Side-chain edits in a minibinder against a DUF952 domain-containing protein

The binder covered a surface of a DUF952 domain-containing protein from a Chloroflexia bacterium that combines histidines, aromatic and aliphatic side chains, and aspartate-rich loops. All structures were computed, and every verdict on binding came from a prediction of the interface rather than a measurement.

Target sequence: MHCQTPDQSREQNITYHLVPEQIWSERGQRAEYVPEAFDAHGFIHCTNGLEPLVDVANMFYRADDRDYIVLVLNLALVHSEVRYDDPDQKFPHIYGALSTSAVIGRLTARRKDDGTFMGFASRA

Starting design, 84 residues: GYIFFIYYAYEGAENALGLRERAGDPDAPEMKELYEQLKGILRELKRDPSRAEELYERASRVWRRVQVLSERLNRKRAARRRAA

In silico complex, binder last:
């Protein structure tokens, strides 16, 4: 029996990572994921909350016309170091590869023809 | 925040460069220079976080150019799709 000290906020363990669907699929059967542009100094960007994630997407990714998905992550299952480099506490950075066991869901991006992100939802 | 912007601009430029290198796009060399500028800005931020506002102003100028190149690529892609 594994008894954890509960932190029962709705958001204590959940964060979101935006990635092109093709990049996620191209990992194949590997147990770990890194984003396509990850280099020796890299980390995985995450955003605590879907509403701030829409803002991030429109600010930084609107011009990228690939089909984006959102990985729903459980931070309790992330083995790599997690830092909040920005004091807002909204943007965890994962310094290392992401174990695919930490991915507990996926959302699809809805976009207008001009690339504007309208939101994220489960597939129908 | 200033720090949030710098980190995301760095990642956005890295992705934009990768897209161009894979596509053989003629803007790849300029995008690489912009990426290297953002990488340097992030390095400076990590060394001295008190410079965040100044570094944000520099990063914003670089990011605007990244966005111009990104829109140019999207127009090229849209034109090719219409011609098909």
């Amino acid at each position: 029996m594994h008894c954890q000290t509960p932190d029962q906020s709705r958001e204590q363990n959940i964060t979101y990572h935006l990635v092109p669907e093709q990049i996620w699929s191209e990992r194949g059967q590997r147990a770990e994921y890194v984003p396509e542009a990850f280099d020796a100094h890299g980390f995985i960007h995450c955003t605590n909350g879907l509403e701030p994630l829409v803002d991030v997407a429109n600010m930084f990714y609107r011009a990228d016309d690939r089909d984006y998905i959102v990985l729903v992550l459980n931070l309790a299952l992330v083995h790599s170091e997690v830092r909040y480099d920005d004091p807002d506490q909204k943007f965890p950075h994962i310094y290392g590869a992401l174990s695919t066991s930490a991915v507990i869901g996926r959302l699809t991006a809805r976009r207008k023809d001009d690339g504007t992100f309208m939101g994220f939802a489960s597939r129908a | 925040g200033y720090i949030f912007f710098i980190y995301y601009a760095y990642e956005g430029a890295e992705n934009a460069l990768g897209l161009r290198e894979r596509a053989g796009d003629p803007d790849a060399p300029e995008m690489k220079e912009l990426y290297e500028q953002l990488k340097g800005i992030l390095r400076e931020l990590k060394r001295d976080p008190s410079r965040a506002e100044e570094l944000y102003e520099r990063a914003s100028r670089v990011w605007r150019r990244v966005q111009v190149l990104s829109e140019r690529l999207n127009r090229k892609r849209a034109a090719r799709r219409r011609a098909a």

The starting binder met the target mainly through helix 1, with further contacts from helix 3. Each trial made an edit to the best design so far, called the incumbent, and was compared with it.

(1) F4L replaced binder Phe4 in helix 1, which lay against target Asp86 and Phe91 and made a backbone hydrogen bond to Asp86. The variant underperformed the starting design in silico. Leu4 retained only the Phe91 contact, and binder Ile3 also lost touch with Asp86, suggesting that leucine held this end of the helix less well against the target loop.

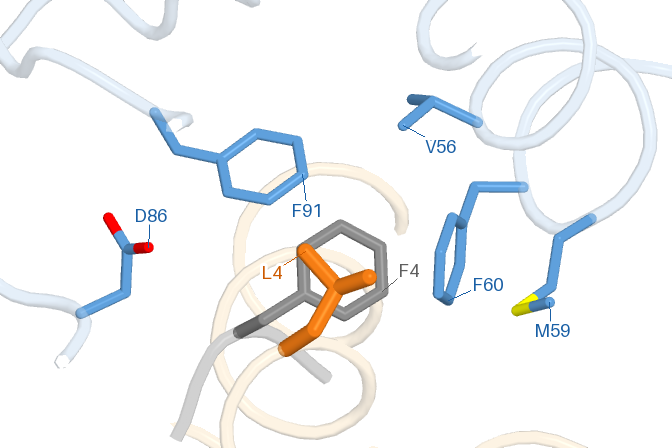
F4L, with the old side chain in gray, the new one in orange, and target residues including Phe60, Asp86 and Phe91 in blue. Only one of the repeated predictions is pictured each time, with dashes for its possible hydrogen bonds; the text counts only contacts that most of the models share.

(2) F4E put a carboxylate in place of the same ring beside target Asp86 and Phe91. This design outperformed the start by a wide margin in silico and became the incumbent. Glu4 kept the earlier contacts and added hydrogen bonds to target His45 and His93. Binder Tyr7 and Tyr10 reached target His41 and Ala40, respectively, while binder Glu11 let go of His45. Pairing with the histidines probably outweighed the cost of bringing a negative charge near Asp86.

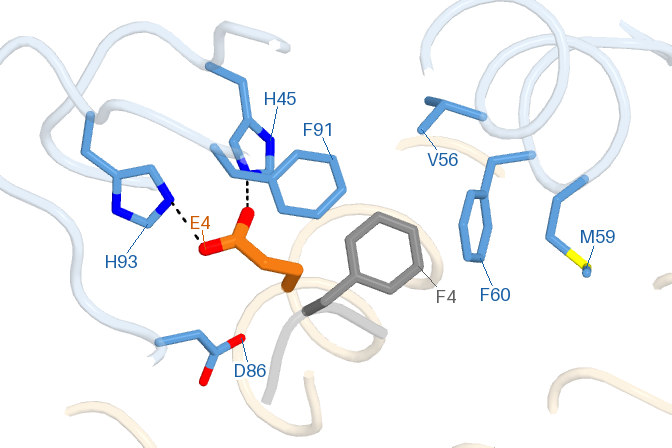
F4E with target His45, Asp86, Phe91 and His93.

(3) E11F altered binder Glu11 in helix 1, which touched target Ala37, His41 and Tyr61 and hydrogen-bonded to that tyrosine. In silico, it underperformed the incumbent severely. Phe11 contacted only target Phe43, and binder Tyr7 and Tyr10 lost their contacts with His41 and Ala40. The ring could not replace the hydrogen bond, and its bulk may have shifted its neighbours.

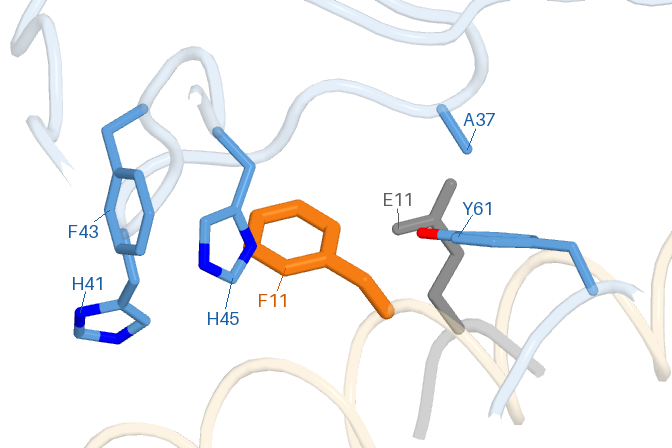
E11F with target Ala37, His41, Phe43 and Tyr61.

(4) K46R changed binder Lys46 in helix 2, a hydrogen-bond donor to the backbone of target Ala40. The edit underperformed in silico and was dropped. Arg46 made the same bond, but contacts shifted elsewhere: binder Tyr7 lost its backbone hydrogen bond to target His41, for example, while binder Glu11 regained a bond to target His45. These mixed changes offered no clear explanation.

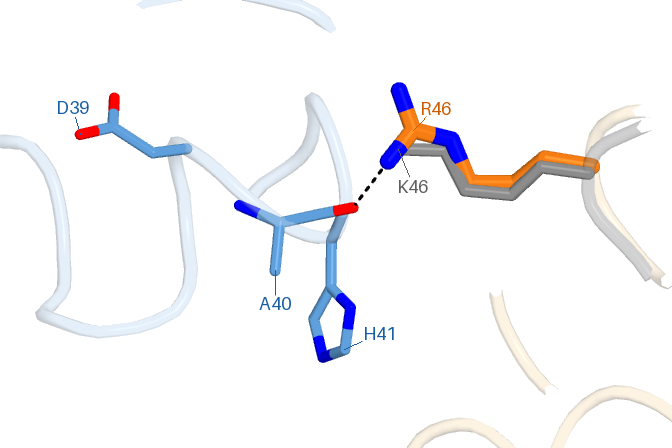
K46R beside target Asp39, Ala40 and His41.

(5) Y8R exchanged binder Tyr8 in helix 1, which sat among target His45, Val56, Phe60, Tyr61 and Phe91 and hydrogen-bonded to Thr47. The arginine variant outperformed the incumbent in silico, so F4E+Y8R was carried forward. Arg8 gave up Phe91, kept the other partners and added a hydrogen bond to Tyr61, while binder Tyr2 gained a backbone bond to target Asp86. Arginine plausibly suited this site because its long stem could lie along nonpolar groups while its tip reached the threonine and tyrosine.

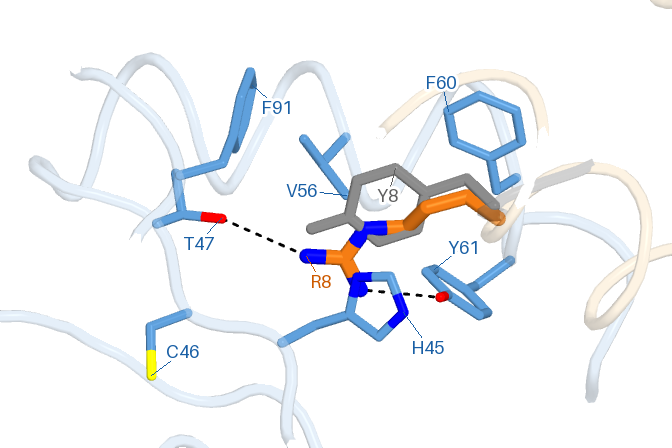
Y8R among target His45, Thr47, Val56, Phe60 and Tyr61.

(6) I3M replaced binder Ile3, near the start of helix 1, which rested on target Asp85 and Asp86 and formed a backbone hydrogen bond to the latter. Methionine underperformed isoleucine in silico. Met3 preserved these contacts, and binder Gly1 and Tyr10 even gained some, so the contacts did not account for the decline. The cost of ordering a more flexible side chain may have contributed.

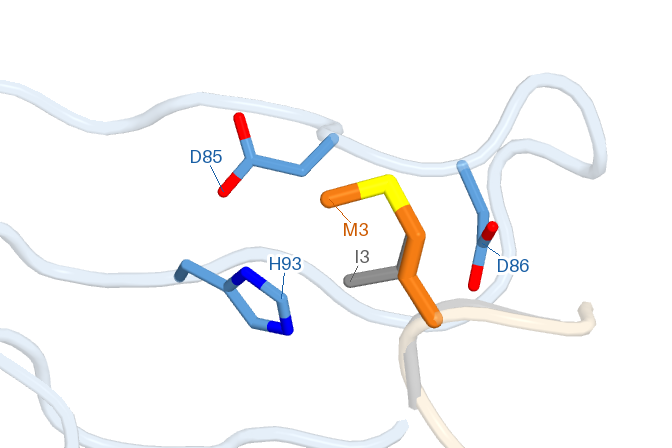
I3M with target Asp85, Asp86 and His93.

(7) G1N added a side chain to the binder's N-terminal Gly1, whose backbone hydrogen-bonded to target Asp88. The resulting design greatly underperformed in silico. Asn1 leaned on target Phe91 instead, and the backbone bonds from binder Tyr2 and Ile3 to target Asp86 disappeared. Glycine's small size and conformational freedom probably allowed the terminus to fit along this acidic loop.

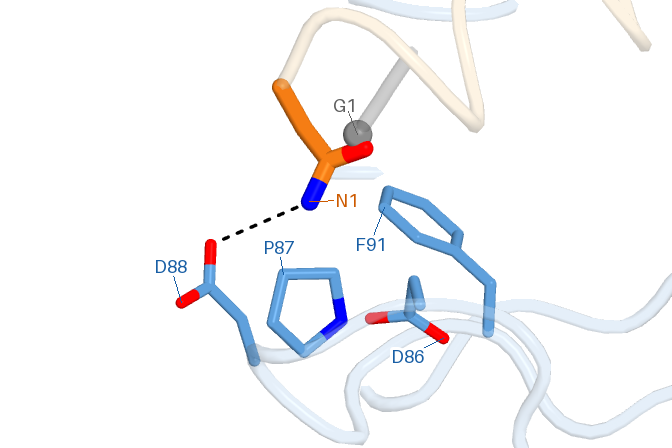
G1N near target Asp86, Pro87, Asp88 and Phe91.

(8) I3H placed an imidazole where binder Ile3 met target Asp85 and Asp86. In silico the variant underperformed, and isoleucine stayed. His3 kept the same partners and backbone bond, while binder Tyr10 and Glu11 picked up contacts with target Ala40 and His41, respectively. As with methionine, no lost contact explained the result.

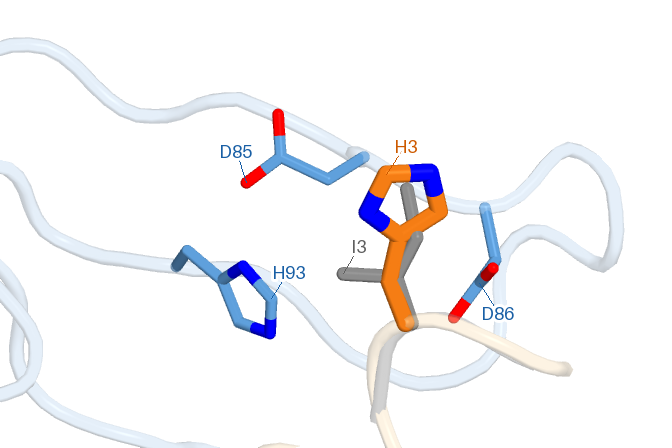
I3H with target Asp85, Asp86 and His93.

(9) E4I substituted a branched hydrocarbon for binder Glu4, which hydrogen-bonded to target His45 and His93, touched Phe91 and made a backbone bond to Asp86. It underperformed the incumbent by a large margin in silico. Ile4 lay against Asp86 and Phe91 without those hydrogen bonds, and binder Gly1 and Tyr2 lost their backbone bonds to the target loop. Relieving the repulsion with Asp86 apparently did little to offset losing the histidines.

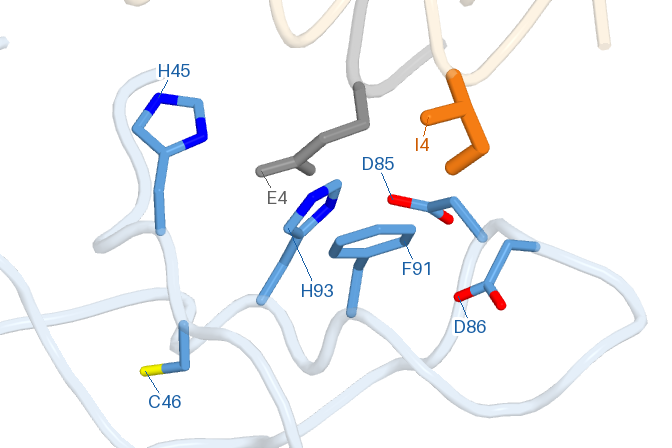
E4I with target His45, Asp86, Phe91 and His93.

(10) N15D converted the amide of binder Asn15 in helix 1, hydrogen-bonded to target Asp64, into a carboxylate. The design was on a par with the incumbent in silico and was not adopted. Asp15 lost that bond and sat near the similarly charged target Glu36, while binder Glu11 gained a hydrogen bond to target His41. Either the changes balanced or the Asp64 bond mattered little.

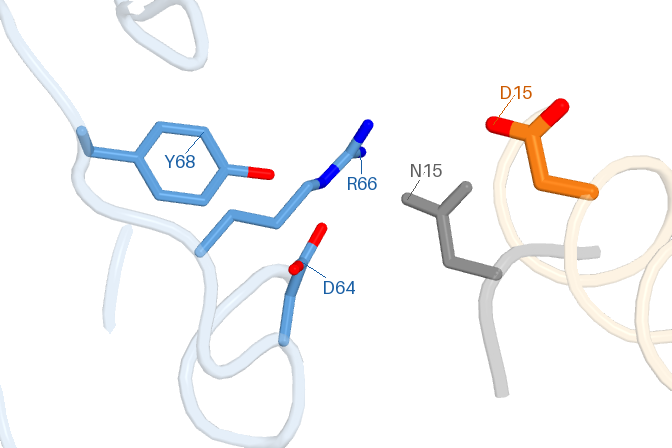
N15D near target Asp64, Arg66 and Tyr68.

(11) R8M replaced binder Arg8, which ran along target His45, Val56, Phe60 and Tyr61 and hydrogen-bonded to Thr47 and Tyr61. The methionine design underperformed in silico. Met8 still touched His45, Phe60 and Tyr61 but lost Val56 and the hydrogen bonds. A long nonpolar chain therefore seemed to supply only part of what arginine offered here.

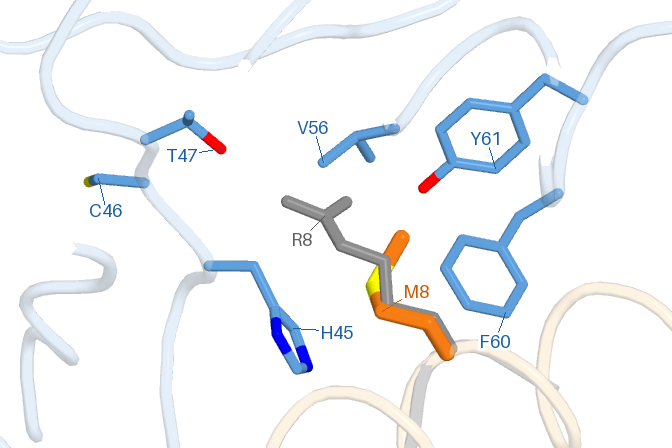
R8M among target His45, Thr47, Val56, Phe60 and Tyr61.

(12) E4Y installed a phenol in place of binder Glu4, the partner of target His45 and His93. This variant underperformed heavily in silico. It could not be placed on the target with confidence, so its contacts were unknown. Together with the phenylalanine, leucine and isoleucine results, this suggested that the site preferred a carboxylate, for which a hydroxyl on a bulky ring was no substitute.

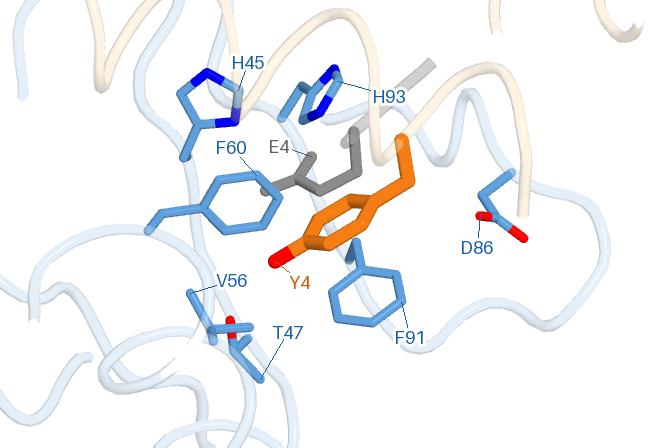
E4Y with target His45, Thr47, Phe91 and His93.

(13) Y10H changed binder Tyr10 in helix 1, which rested against target His41. Histidine outperformed tyrosine in silico, making F4E+Y8R+Y10H the incumbent. His10 formed a hydrogen bond to His41, with no contact changes elsewhere. The smaller ring likely placed a nitrogen where it could turn a simple contact into a directional polar one.

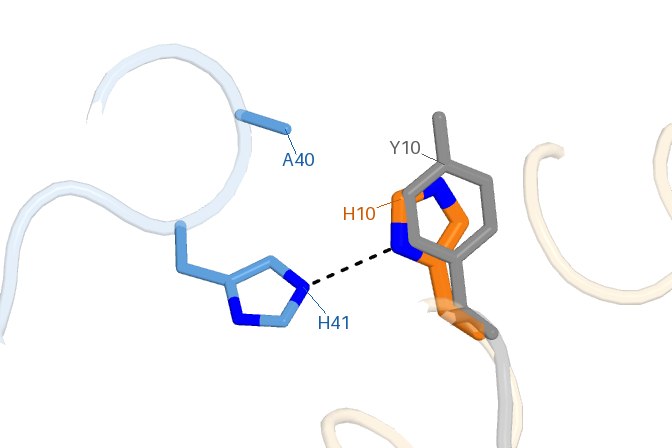
Y10H beside target Ala40 and His41.

(14) Y7R replaced binder Tyr7 in helix 1, nestled against target His41, Phe43 and His45. Relative to the incumbent, the edit underperformed in silico. Arg7 kept those neighbours and added hydrogen bonding to His41, and binder Asn15 bonded to target Arg66, so the contacts alone did not explain the outcome. An aromatic ring may have fitted these target rings better than a flexible, charged chain.

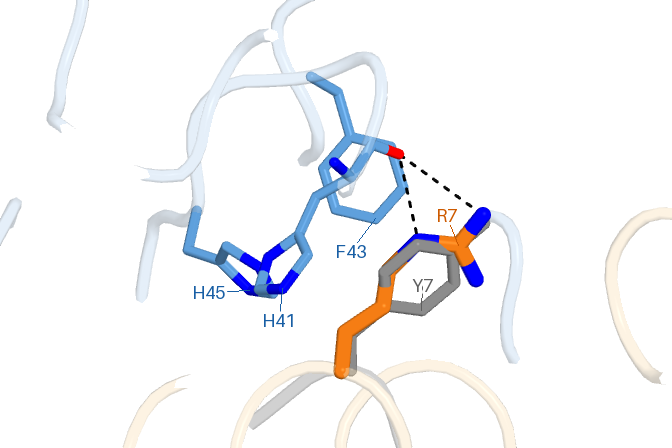
Y7R with target His41, Phe43 and His45.

(15) I3K introduced a positive charge where binder Ile3 adjoined target Asp85 and Asp86. The two designs performed about equally in silico, and Ile3 was retained. Lys3 kept the existing contacts and hydrogen-bonded to the Asp85 backbone, while binder Asn74 bonded to the backbone of target Asp114. The extra bonding or complementary charge may have repaid a cost of removing isoleucine that methionine and histidine did not.

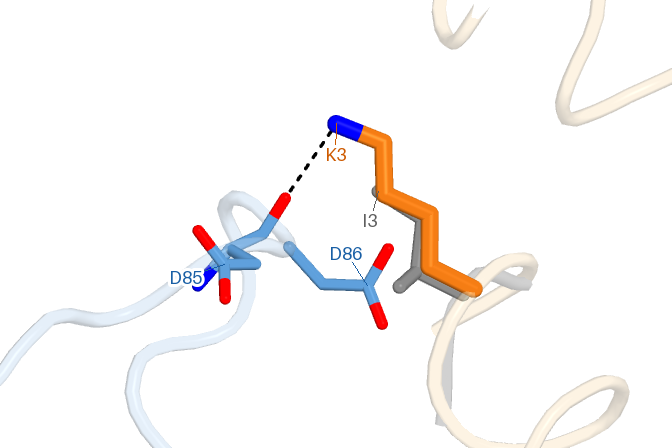
I3K beside target Asp85 and Asp86.

(16) S70K lengthened binder Ser70 in helix 3, which only grazed target Ala63. In silico, lysine underperformed serine. Lys70 lay against Ala63 and hydrogen-bonded to the backbone of target Phe60, while target Met59 lost its contact with binder Trp63 and gained one with binder Phe5. Disturbing the tryptophan may have cost more than the new contacts returned.

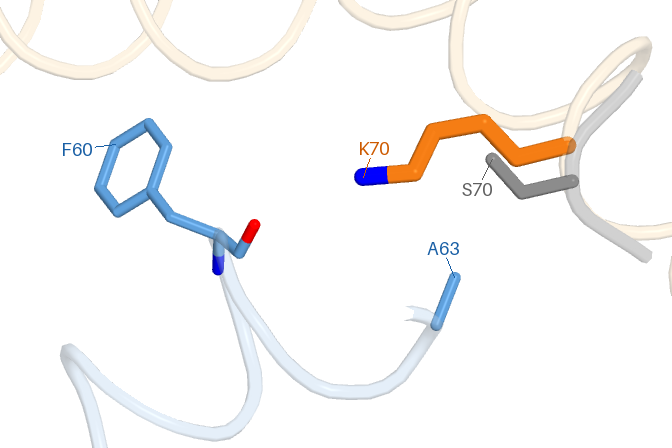
S70K near target Phe60 and Ala63.

(17) N74G removed the side chain of binder Asn74 in helix 3, which made only glancing contact with target Arg62 and Asp114. The variant roughly matched the incumbent in silico and was not kept. Gly74 had no persistent contact with the target, consistent with a peripheral position that contributed little.

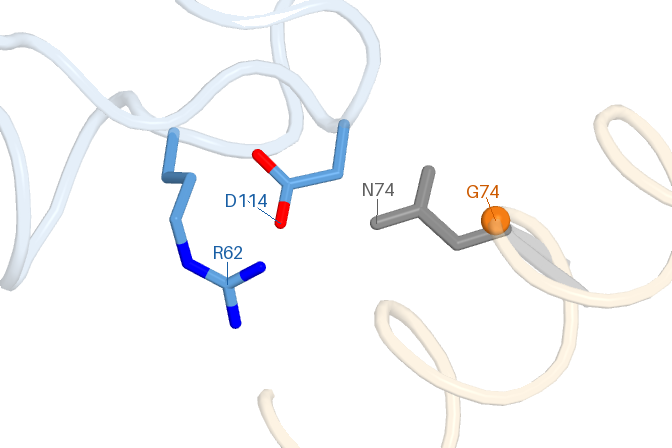
N74G near target Arg62 and Asp114.

The best design overall was F4E+Y8R+Y10H. It far outperformed the starting design in silico, and its interface was predicted with confidence.

Final sequence: GYIEFIYRAHEGAENALGLRERAGDPDAPEMKELYEQLKGILRELKRDPSRAEELYERASRVWRRVQVLSERLNRKRAARRRAA

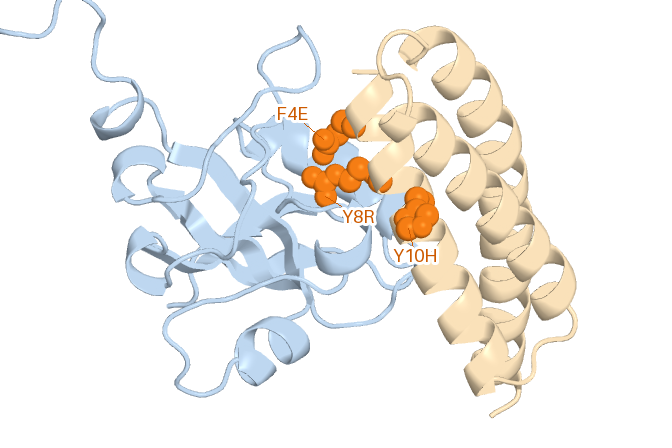
The final complex, with the target in pale blue, the binder in pale orange and the side chains changed by F4E+Y8R+Y10H as orange spheres.

The predictions favored a binder whose helix 1 combined close packing with well-placed hydrogen bonds. The strongest preference was for glutamate at binder position 4, facing target His45 and His93. Binder position 8 did best with arginine, spanning target Val56 and Phe60 and bonding to Thr47 and Tyr61, and position 10 with histidine, bonding to target His41. Also favored were binder Gly1 and either Ile3 or Lys3 along the target's acidic loop, the aromatic binder Tyr7 against target His41, Phe43 and His45, and binder Glu11 bonded to target Tyr61.

Outside helix 1, binder Lys46 bonded to the target Ala40 backbone and was preferred to arginine. Binder Trp63 covered target Met59 and Phe60, and binder Glu71 and Arg77 formed salt bridges with target Arg62 and Asp65, respectively, although no edit tested these three positions. The predictions argued most strongly against nonpolar or aromatic replacements for binder Glu4, phenylalanine at position 11 and asparagine at position 1. They also disfavored methionine at positions 3 and 8, histidine at position 3, arginine at position 7 and lysine at position 70, the last two despite added hydrogen bonds.